The target is 50S ribosomal protein L29 from Planctomycetota.

Target sequence: MKRENLEWQLNRASTELSACEKQLEQDGIAADRRELNPKWRNLSARCRQLRRRLIAVTKVEANNAEVTQRKEAKSAETASAS

Starting minibinder sequence: PEPVVAAIAKTVRAMGGTADDAIETATFFFEENPGEYSKEEQAEITRRLTEELMADGVLPNDPALVDEVVDEVMKNLNS

Modelled complex:
């Protein structure tokens, strides 16, 4: 499923970003200077992109669940009428 | 709106489950759906989302945090 793949990629990207941040801390780089590091910027941007894609999947899932809820309510009404 | 809350909570948990993750996810969700939810609905969904995350043990069980998350999301949508 597309969501599962996005979650897997986000987990990996987040782990790599965390490892990058730990390495910068060991190198004496302050938290407000992380964005000067090209690797950090690349990993941060990838995480952000994956989060946005996952939010788009969330919208699709929410819309589908609302449609399903309306269909179930309508079917119950129709069954009672017949 | 239970199905929307459940969907957003699932995404927040996948993103890391922090208060910042909840704020970002809810904000982007409502920005992707302009005009579909009233301000009252947005606040209610955000509140229920935060409470769901607290029930899961992802966020600390703190009523002030609930208000803070809701306020921040509504602030983002109004700016």
């Amino acid at each position: 499923m597309k969501r599962e793949n996005l979650e897997w990629q986000l987990n990996r990207a987040s782990t790599e970003l965390s490892a990058c941040e730990k390495q910068l801390e060991q190198d004496g780089i302050a938290a407000d200077r992380r964005e000067l590091n090209p690797k950090w910027r690349n990993l941060s941007a990838r995480c952000r992109q994956l989060r946005r894609r996952l939010i788009a999947v969330t919208k699709v899932e929410a819309n589908n669940a609302e449609v399903t809820q309306r269909k179930e309510a309508k079917s119950a009404e129709t069954a009672s009428a017949s | 709106p239970e199905p929307v809350v459940a969907a957003i909570a699932k995404t927040v948990r996948a993103m890391g489950g922090t208060a910042d993750d909840a704020i970002e996810t809810a904000t982007f969700f409502f920005e992707e759906n302009p005009g579909e939810y009233s301000k009252e609905e947005q606040a209610e969904i955000t509140r229920r989302l935060t409470e769901e995350l607290m029930a899961d043990g992802v966020l600390p069980n703190d009523p002030a945090l609930v208000d803070e998350v809701v306020d921040e999301v509504m602030k983002n949508l109004n700016s």

Nothing here was measured: all structures and all effects on binding are computed predictions.

The first variant carried E24D, in helix 2 of the binder, where Glu24 formed a salt bridge with the target's Arg51. Predicted binding was essentially unchanged, and the starting design remained the current lead. The shorter Asp24 made no lasting contact, and the binder's Asp21 and Met15 also lost their polar links to Arg51. New contacts may have compensated, including a salt bridge from the binder's Glu32 to the target's Arg52.

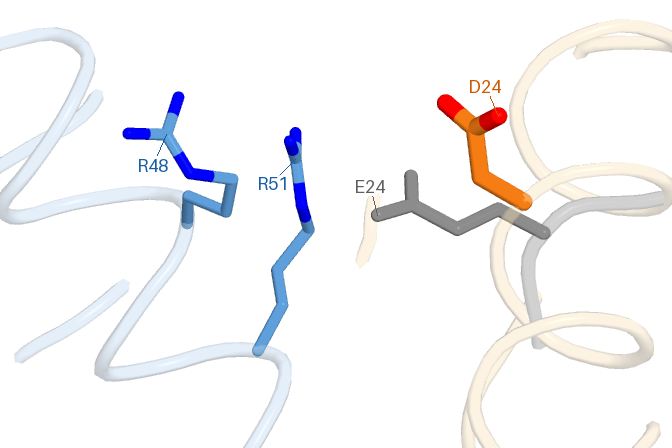
E24D near the target's Arg48 and Arg51, with the old side chain in gray, the new one in orange and target residues in blue. Throughout, dashed lines are the polar contacts of just the one model drawn; the text follows the consensus of the predictions, so the two can differ.

M15E changed a helix 1 residue that lay against the target's Arg51 and shared a backbone hydrogen bond with it. Computed binding went down, and the substitution was dropped. The complex could not be modelled reliably. Although glutamate can pair with arginine, this spot may be better served by methionine's flexible, nonpolar chain.

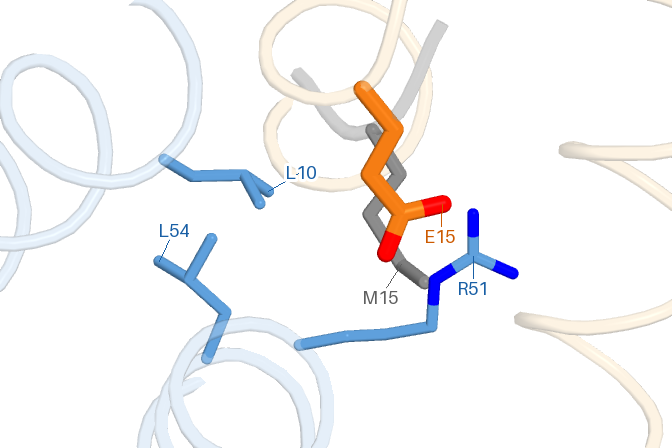
M15E with the target's Leu10, Arg51 and Leu54.

V4I enlarged a helix 1 side chain that rested against the target's Glu66. There was no real change in predicted binding, so the current lead stayed. Ile4 touched the target's Ala62 instead, and the binder's Met15 lost its backbone hydrogen bond. Position 4 appeared to accept either branched, nonpolar residue.

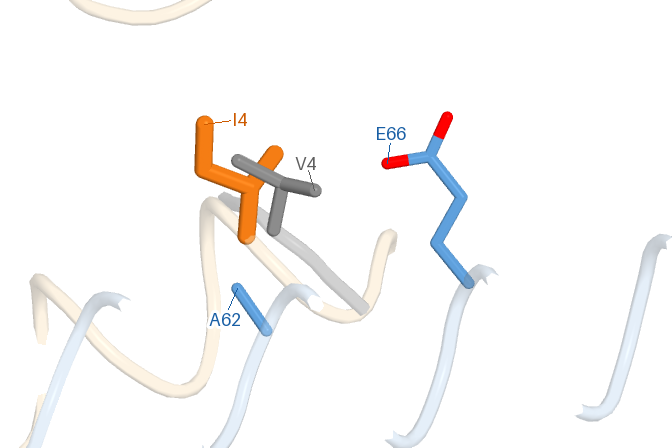
V4I beside the target's Ala62 and Glu66.

F28H replaced the helix 2 phenylalanine that leaned on the target's Ile55. Predicted binding was reduced, and the variant was set aside. Its placement on the target was too uncertain to assign contacts. A smaller, more polar ring may be a poorer partner for isoleucine in this setting.

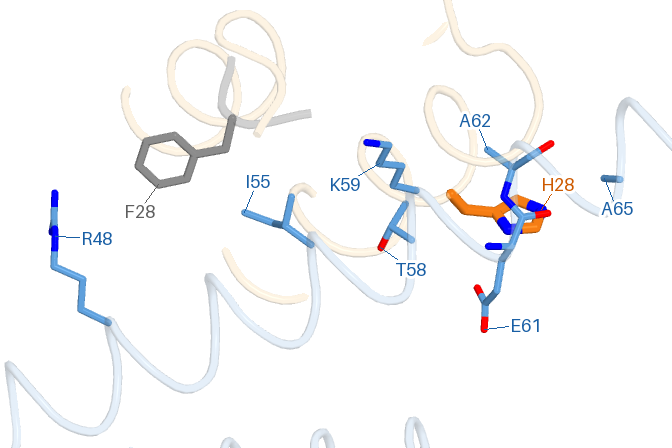
F28H superposed on the current lead's pose, with target residues including Ile55, Thr58 and Lys59.

F28L put an aliphatic side chain in place of the same ring next to the target's Ile55. Computed binding fell, and Phe28 was retained. Again, no dependable binding mode emerged. Since leucine is also hydrophobic, nonpolar character alone was apparently not what this position required.

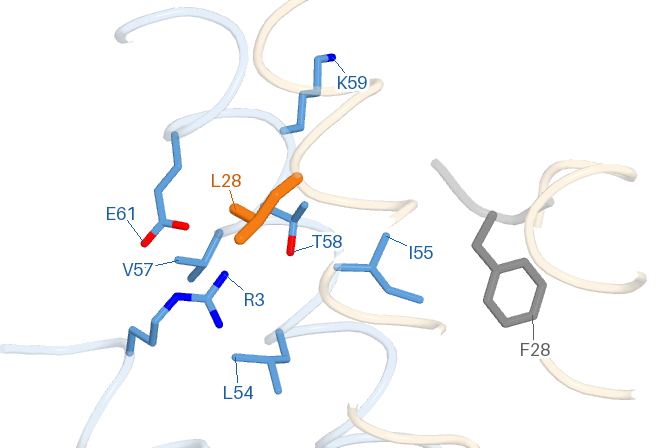
F28L superposed on the current lead's pose, with target residues including Leu54, Ile55 and Thr58.

The next variant combined A14D and F28G. The binder's Ala14, in helix 1, had touched the target's Glu7, while Phe28 had covered the target's Ile55. Predicted binding held about level, and neither substitution was kept. Asp14 formed a salt bridge with the target's Arg3 but also sat against the negatively charged Glu7, and Gly28 only grazed Ile55. The salt bridge may have offset the missing ring, though the two effects could not be separated. Either way, a ring at position 28 was not indispensable.

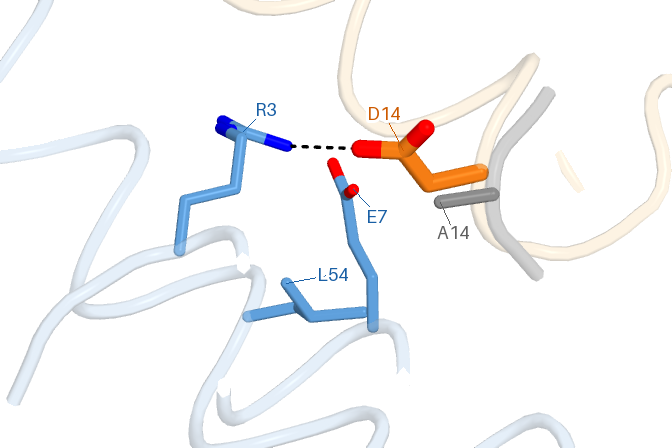
A14D with the target's Arg3, Glu7 and Leu54.

K75A removed a charge from helix 4 of the binder, where Lys75 had no persistent contact with the target. Computed binding stayed about the same, as did the current lead. Ala75 was likewise out of contact. The binder's Met15 lost its backbone hydrogen bond even with this remote change, suggesting that the bond was marginal.

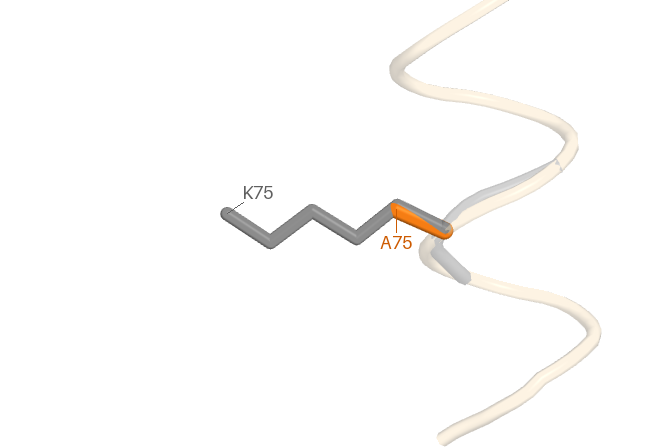
K75A with the old binder superposed on the new pose and no target residue near enough to draw.

F29E placed an acid in helix 2, where Phe29 spanned the target's Thr58, Lys59 and Ala62. The variant left predicted binding roughly unchanged and was not adopted. Glu29 formed a salt bridge with Lys59, but the binder settled in a different position, and its Pro3, Val4 and Lys10 lost packing contacts. An ion pair seemed to have been traded for nonpolar contact at no net gain.

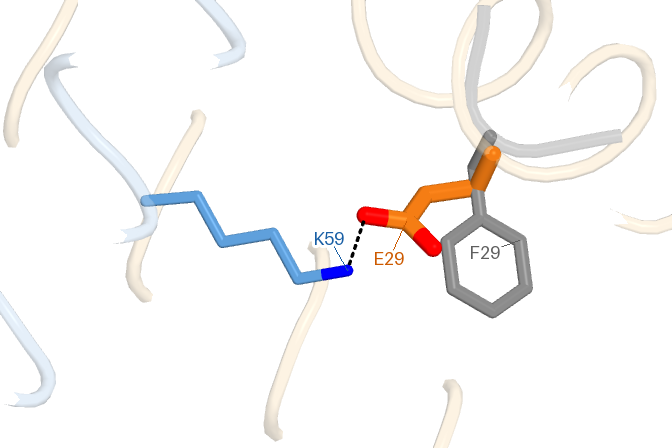
F29E and the target's Lys59, with the old binder superposed on the new pose.

Y37H altered a binder loop residue whose tyrosine hydrogen-bonded to the target's Glu66. Predicted binding was reduced, so Tyr37 stayed. The modelled complex was too uncertain to show why. Histidine's shorter reach could have mattered, but so could an effect on the shape of the loop.

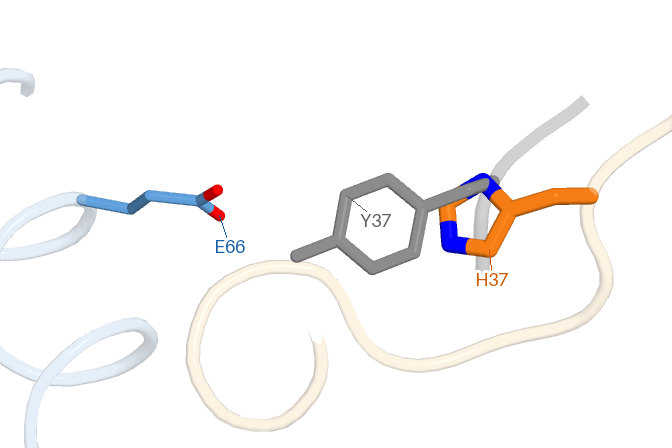
Y37H superposed on the current lead's pose, near the target's Glu66.

F29N returned to the ring lying across the target's Thr58, Lys59 and Ala62. Down went computed binding, and the variant was discarded. No trustworthy arrangement of the two chains was found. Asparagine offers neither phenylalanine's broad nonpolar face nor glutamate's charge for Lys59, which could explain why it fared worse than both.

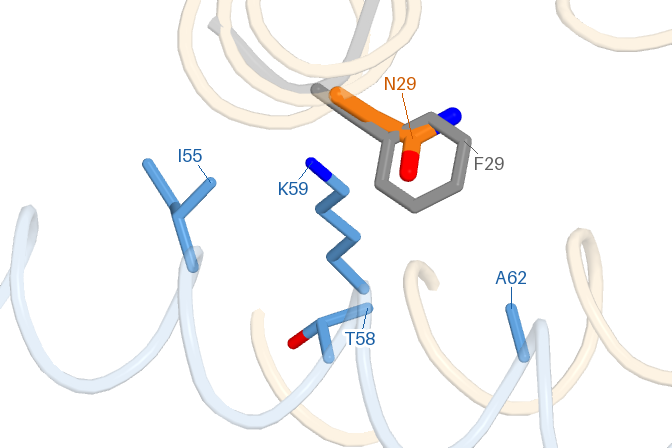
F29N superposed on the current lead's pose, with the target's Ile55, Thr58, Lys59 and Ala62.

A14E was paired with N33T. In the current lead, Ala14 touched the target's Glu7, and the loop residue Asn33 lay against the target's Lys59. Together they lowered predicted binding, and both were dropped. The binder could not be placed with confidence. Glu14 might have been repelled by Glu7, but aspartate had been tolerated there alongside F28G, and Thr33 could equally have been responsible.

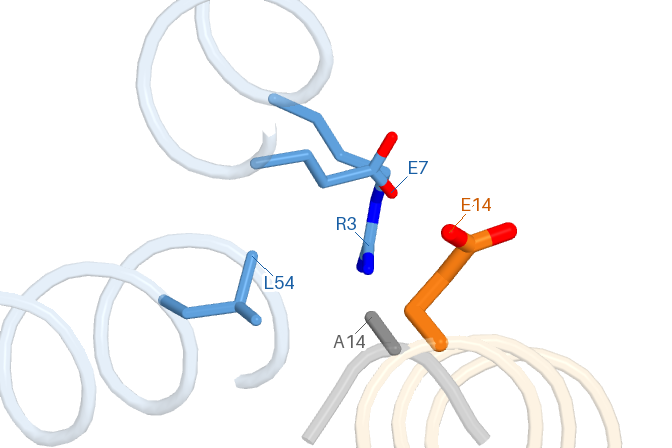
A14E with the target's Arg3, Glu7 and Leu54.

A7P introduced proline early in helix 1, where Ala7 touched the target's Ala62. Predicted binding was improved, and this variant became the current lead. Pro7 lay against the target's Glu61 and made a backbone hydrogen bond with the target's Arg3. The binder's Pro3 also reached the target's Glu66, and its Ile8 met the target's Thr58. Proline often disrupts helices, but this near the start it may simply have adjusted how helix 1 sat on the target.

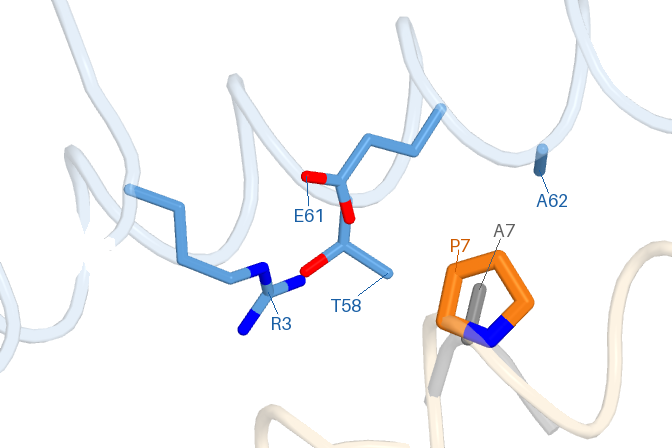
A7P with the target's Arg3, Thr58, Glu61 and Ala62.

D21A and F29P, both in helix 2, were then made on the Pro7 design. There, Asp21 only brushed the target's Arg51, while Phe29 still covered the target's Thr58, Lys59 and Ala62. Computed binding went down, and the pair was not carried forward. Neither new residue kept hold of the target, and the binder's Pro3 and Asn33 each lost a contact. Removing the ring and putting proline within the helix was a plausible cause, although D21A could not be excluded.

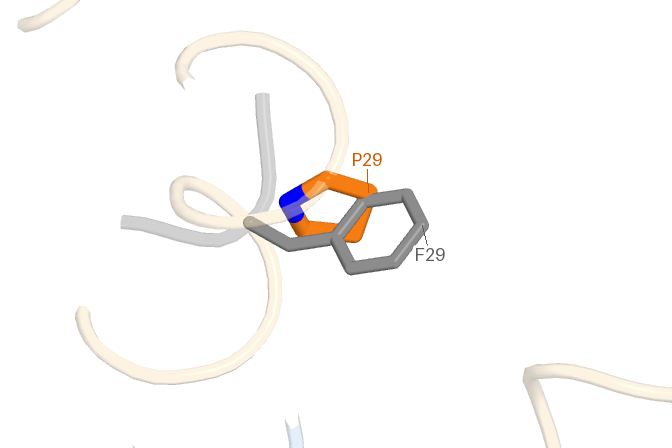
F29P with the old binder superposed on the new pose and no target residue near enough to draw.

I8M swapped the branched helix 1 residue touching the target's Thr58 for an unbranched one. Computed binding went up, making the design with Pro7 and Met8 the current lead. Met8 itself made only glancing contact with Thr58. However, the binder's Pro7 now met Thr58, and its Phe29 moved from the target's Ala62 toward the target's Ile55. The binder's Val4 and Tyr37 both let go of the target's Glu66, so the Tyr37 hydrogen bond was evidently dispensable. The flexible methionine may have helped indirectly, by letting its neighbours settle around Ile55 and Thr58.

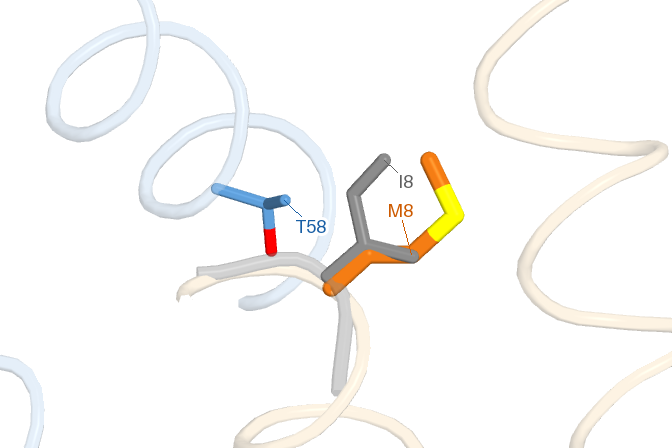
I8M beside the target's Thr58.

T11E changed a helix 1 threonine that hydrogen-bonded to the target's Arg3 and Thr58 and rested on its Leu54. Predicted binding was sharply reduced, and Thr11 was retained. No credible complex was obtained. Threonine supplies both a hydroxyl and a methyl group in little space, and a longer, charged side chain probably could not fit this partly nonpolar site, even with Arg3 nearby.

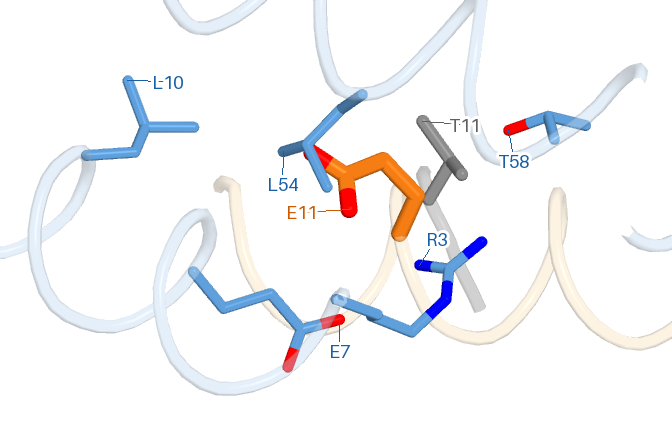
T11E superposed on the current lead's pose, with the target's Arg3, Glu7, Leu10, Leu54 and Thr58.

Another variant joined P7A, a return to the starting residue, with F28Y. Pro7 had touched the target's Thr58 and Glu61 and shared a backbone hydrogen bond with its Arg3, while Phe28 had leaned on its Ile55. The pair improved predicted binding and gave a new current lead, with Met8 retained. Ala7 kept only the Thr58 contact, whereas Tyr28 lay against both Ile55 and the target's Arg52. The binder's Met8 settled onto Thr58, and its Thr11 reached Ile55. Tyrosine's hydroxyl-bearing ring plausibly suited the border between nonpolar and charged surface, but the gain could not be assigned to either substitution alone.

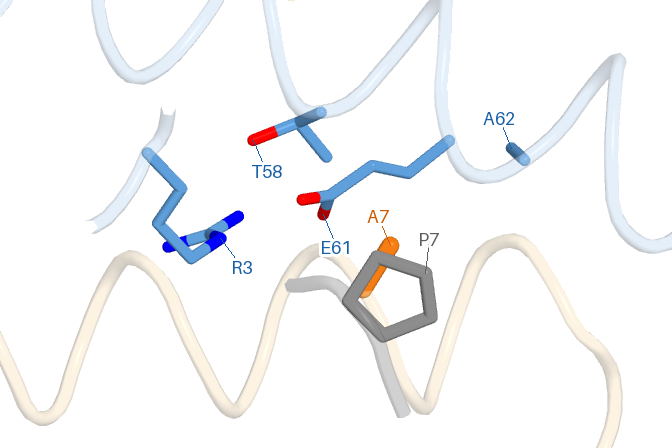
P7A with the target's Arg3, Thr58, Glu61 and Ala62.

T25M lengthened a helix 2 side chain that touched the target's Ile55. It made little difference to computed binding and was not taken forward. Met25 reached the target's Thr58 as well as Ile55, and the binder's Tyr28 gained a hydrogen bond to the target's Arg52. Meanwhile, the binder's Ala7 left Thr58 and its Thr11 left Ile55, so gains on helix 2 may have been cancelled by losses on helix 1.

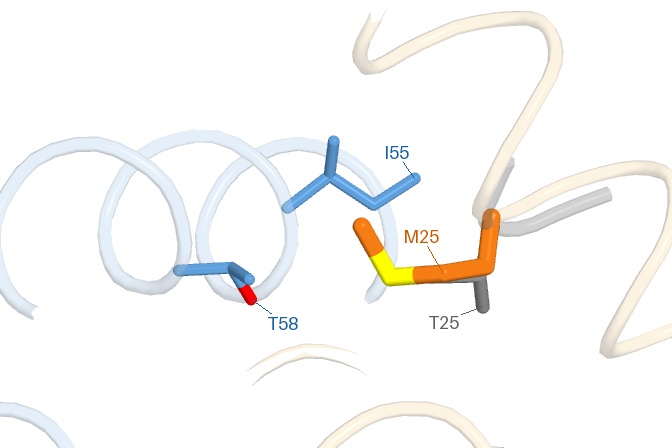
T25M with the target's Ile55 and Thr58.

A7K put a long, basic side chain where Ala7 sat against the target's Thr58. Computed binding went down steeply, and the substitution was rejected. The binder had no well-defined position on the target. Alanine and proline are both compact, so lysine probably crowded a close approach between helices, and its charge may also have been repelled by the target's Arg3.

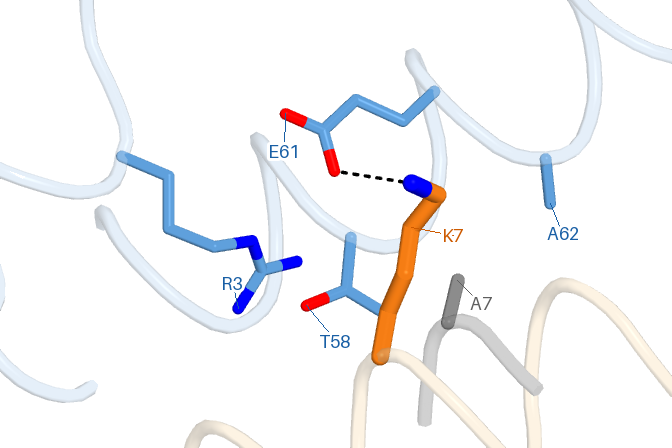
A7K with the target's Arg3, Thr58, Glu61 and Ala62.

The best design overall was the one produced by P7A with F28Y, which differed from the start only by I8M and F28Y. Its predicted binding was greatly improved over the starting design, and its interface was modelled with confidence.

Final sequence: PEPVVAAMAKTVRAMGGTADDAIETATYFFEENPGEYSKEEQAEITRRLTEELMADGVLPNDPALVDEVVDEVMKNLNS

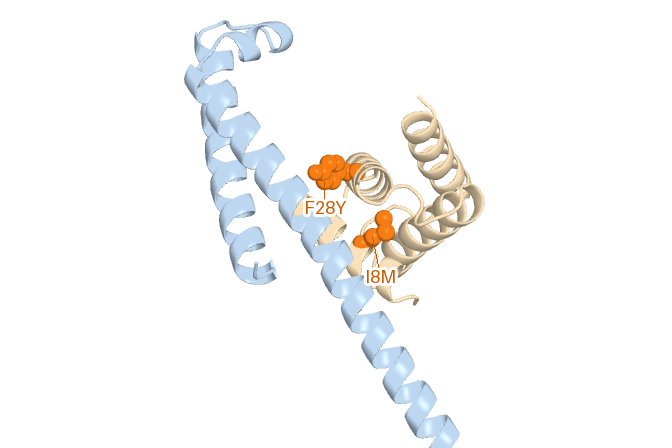
The final complex, with the target in pale blue, the binder in pale orange and the side chains that differ from the start as orange spheres.

The predictions favored a binder whose first two helices closed around the target's Leu54, Ile55 and Thr58. On binder helix 1, they favored a compact residue at position 7, methionine over isoleucine at 8, and threonine at 11 to hydrogen-bond with the target's Arg3 and Thr58. Methionine at 15 was preferred to glutamate against the target's Arg51. On binder helix 2, the best design had aromatic rings at 28 and 29, with Tyr28 against the target's Arg52 and Ile55, and Phe29 across its Ile55, Thr58 and Lys59.

At the edges, the binder's Asp21 and Glu24 paired with the target's Arg51, and its Glu36 with the target's Lys59, but exchanging one contact for another at the rim tended to leave predicted binding unchanged. Binder positions 4, 25 and 75 tolerated the substitutions tried. The predictions argued most strongly against long, charged side chains at binder positions 7 and 11. They also disfavored glutamate at 15, histidine or leucine at 28, asparagine at 29 and histidine at 37, along with the pairs A14E with N33T and D21A with F29P.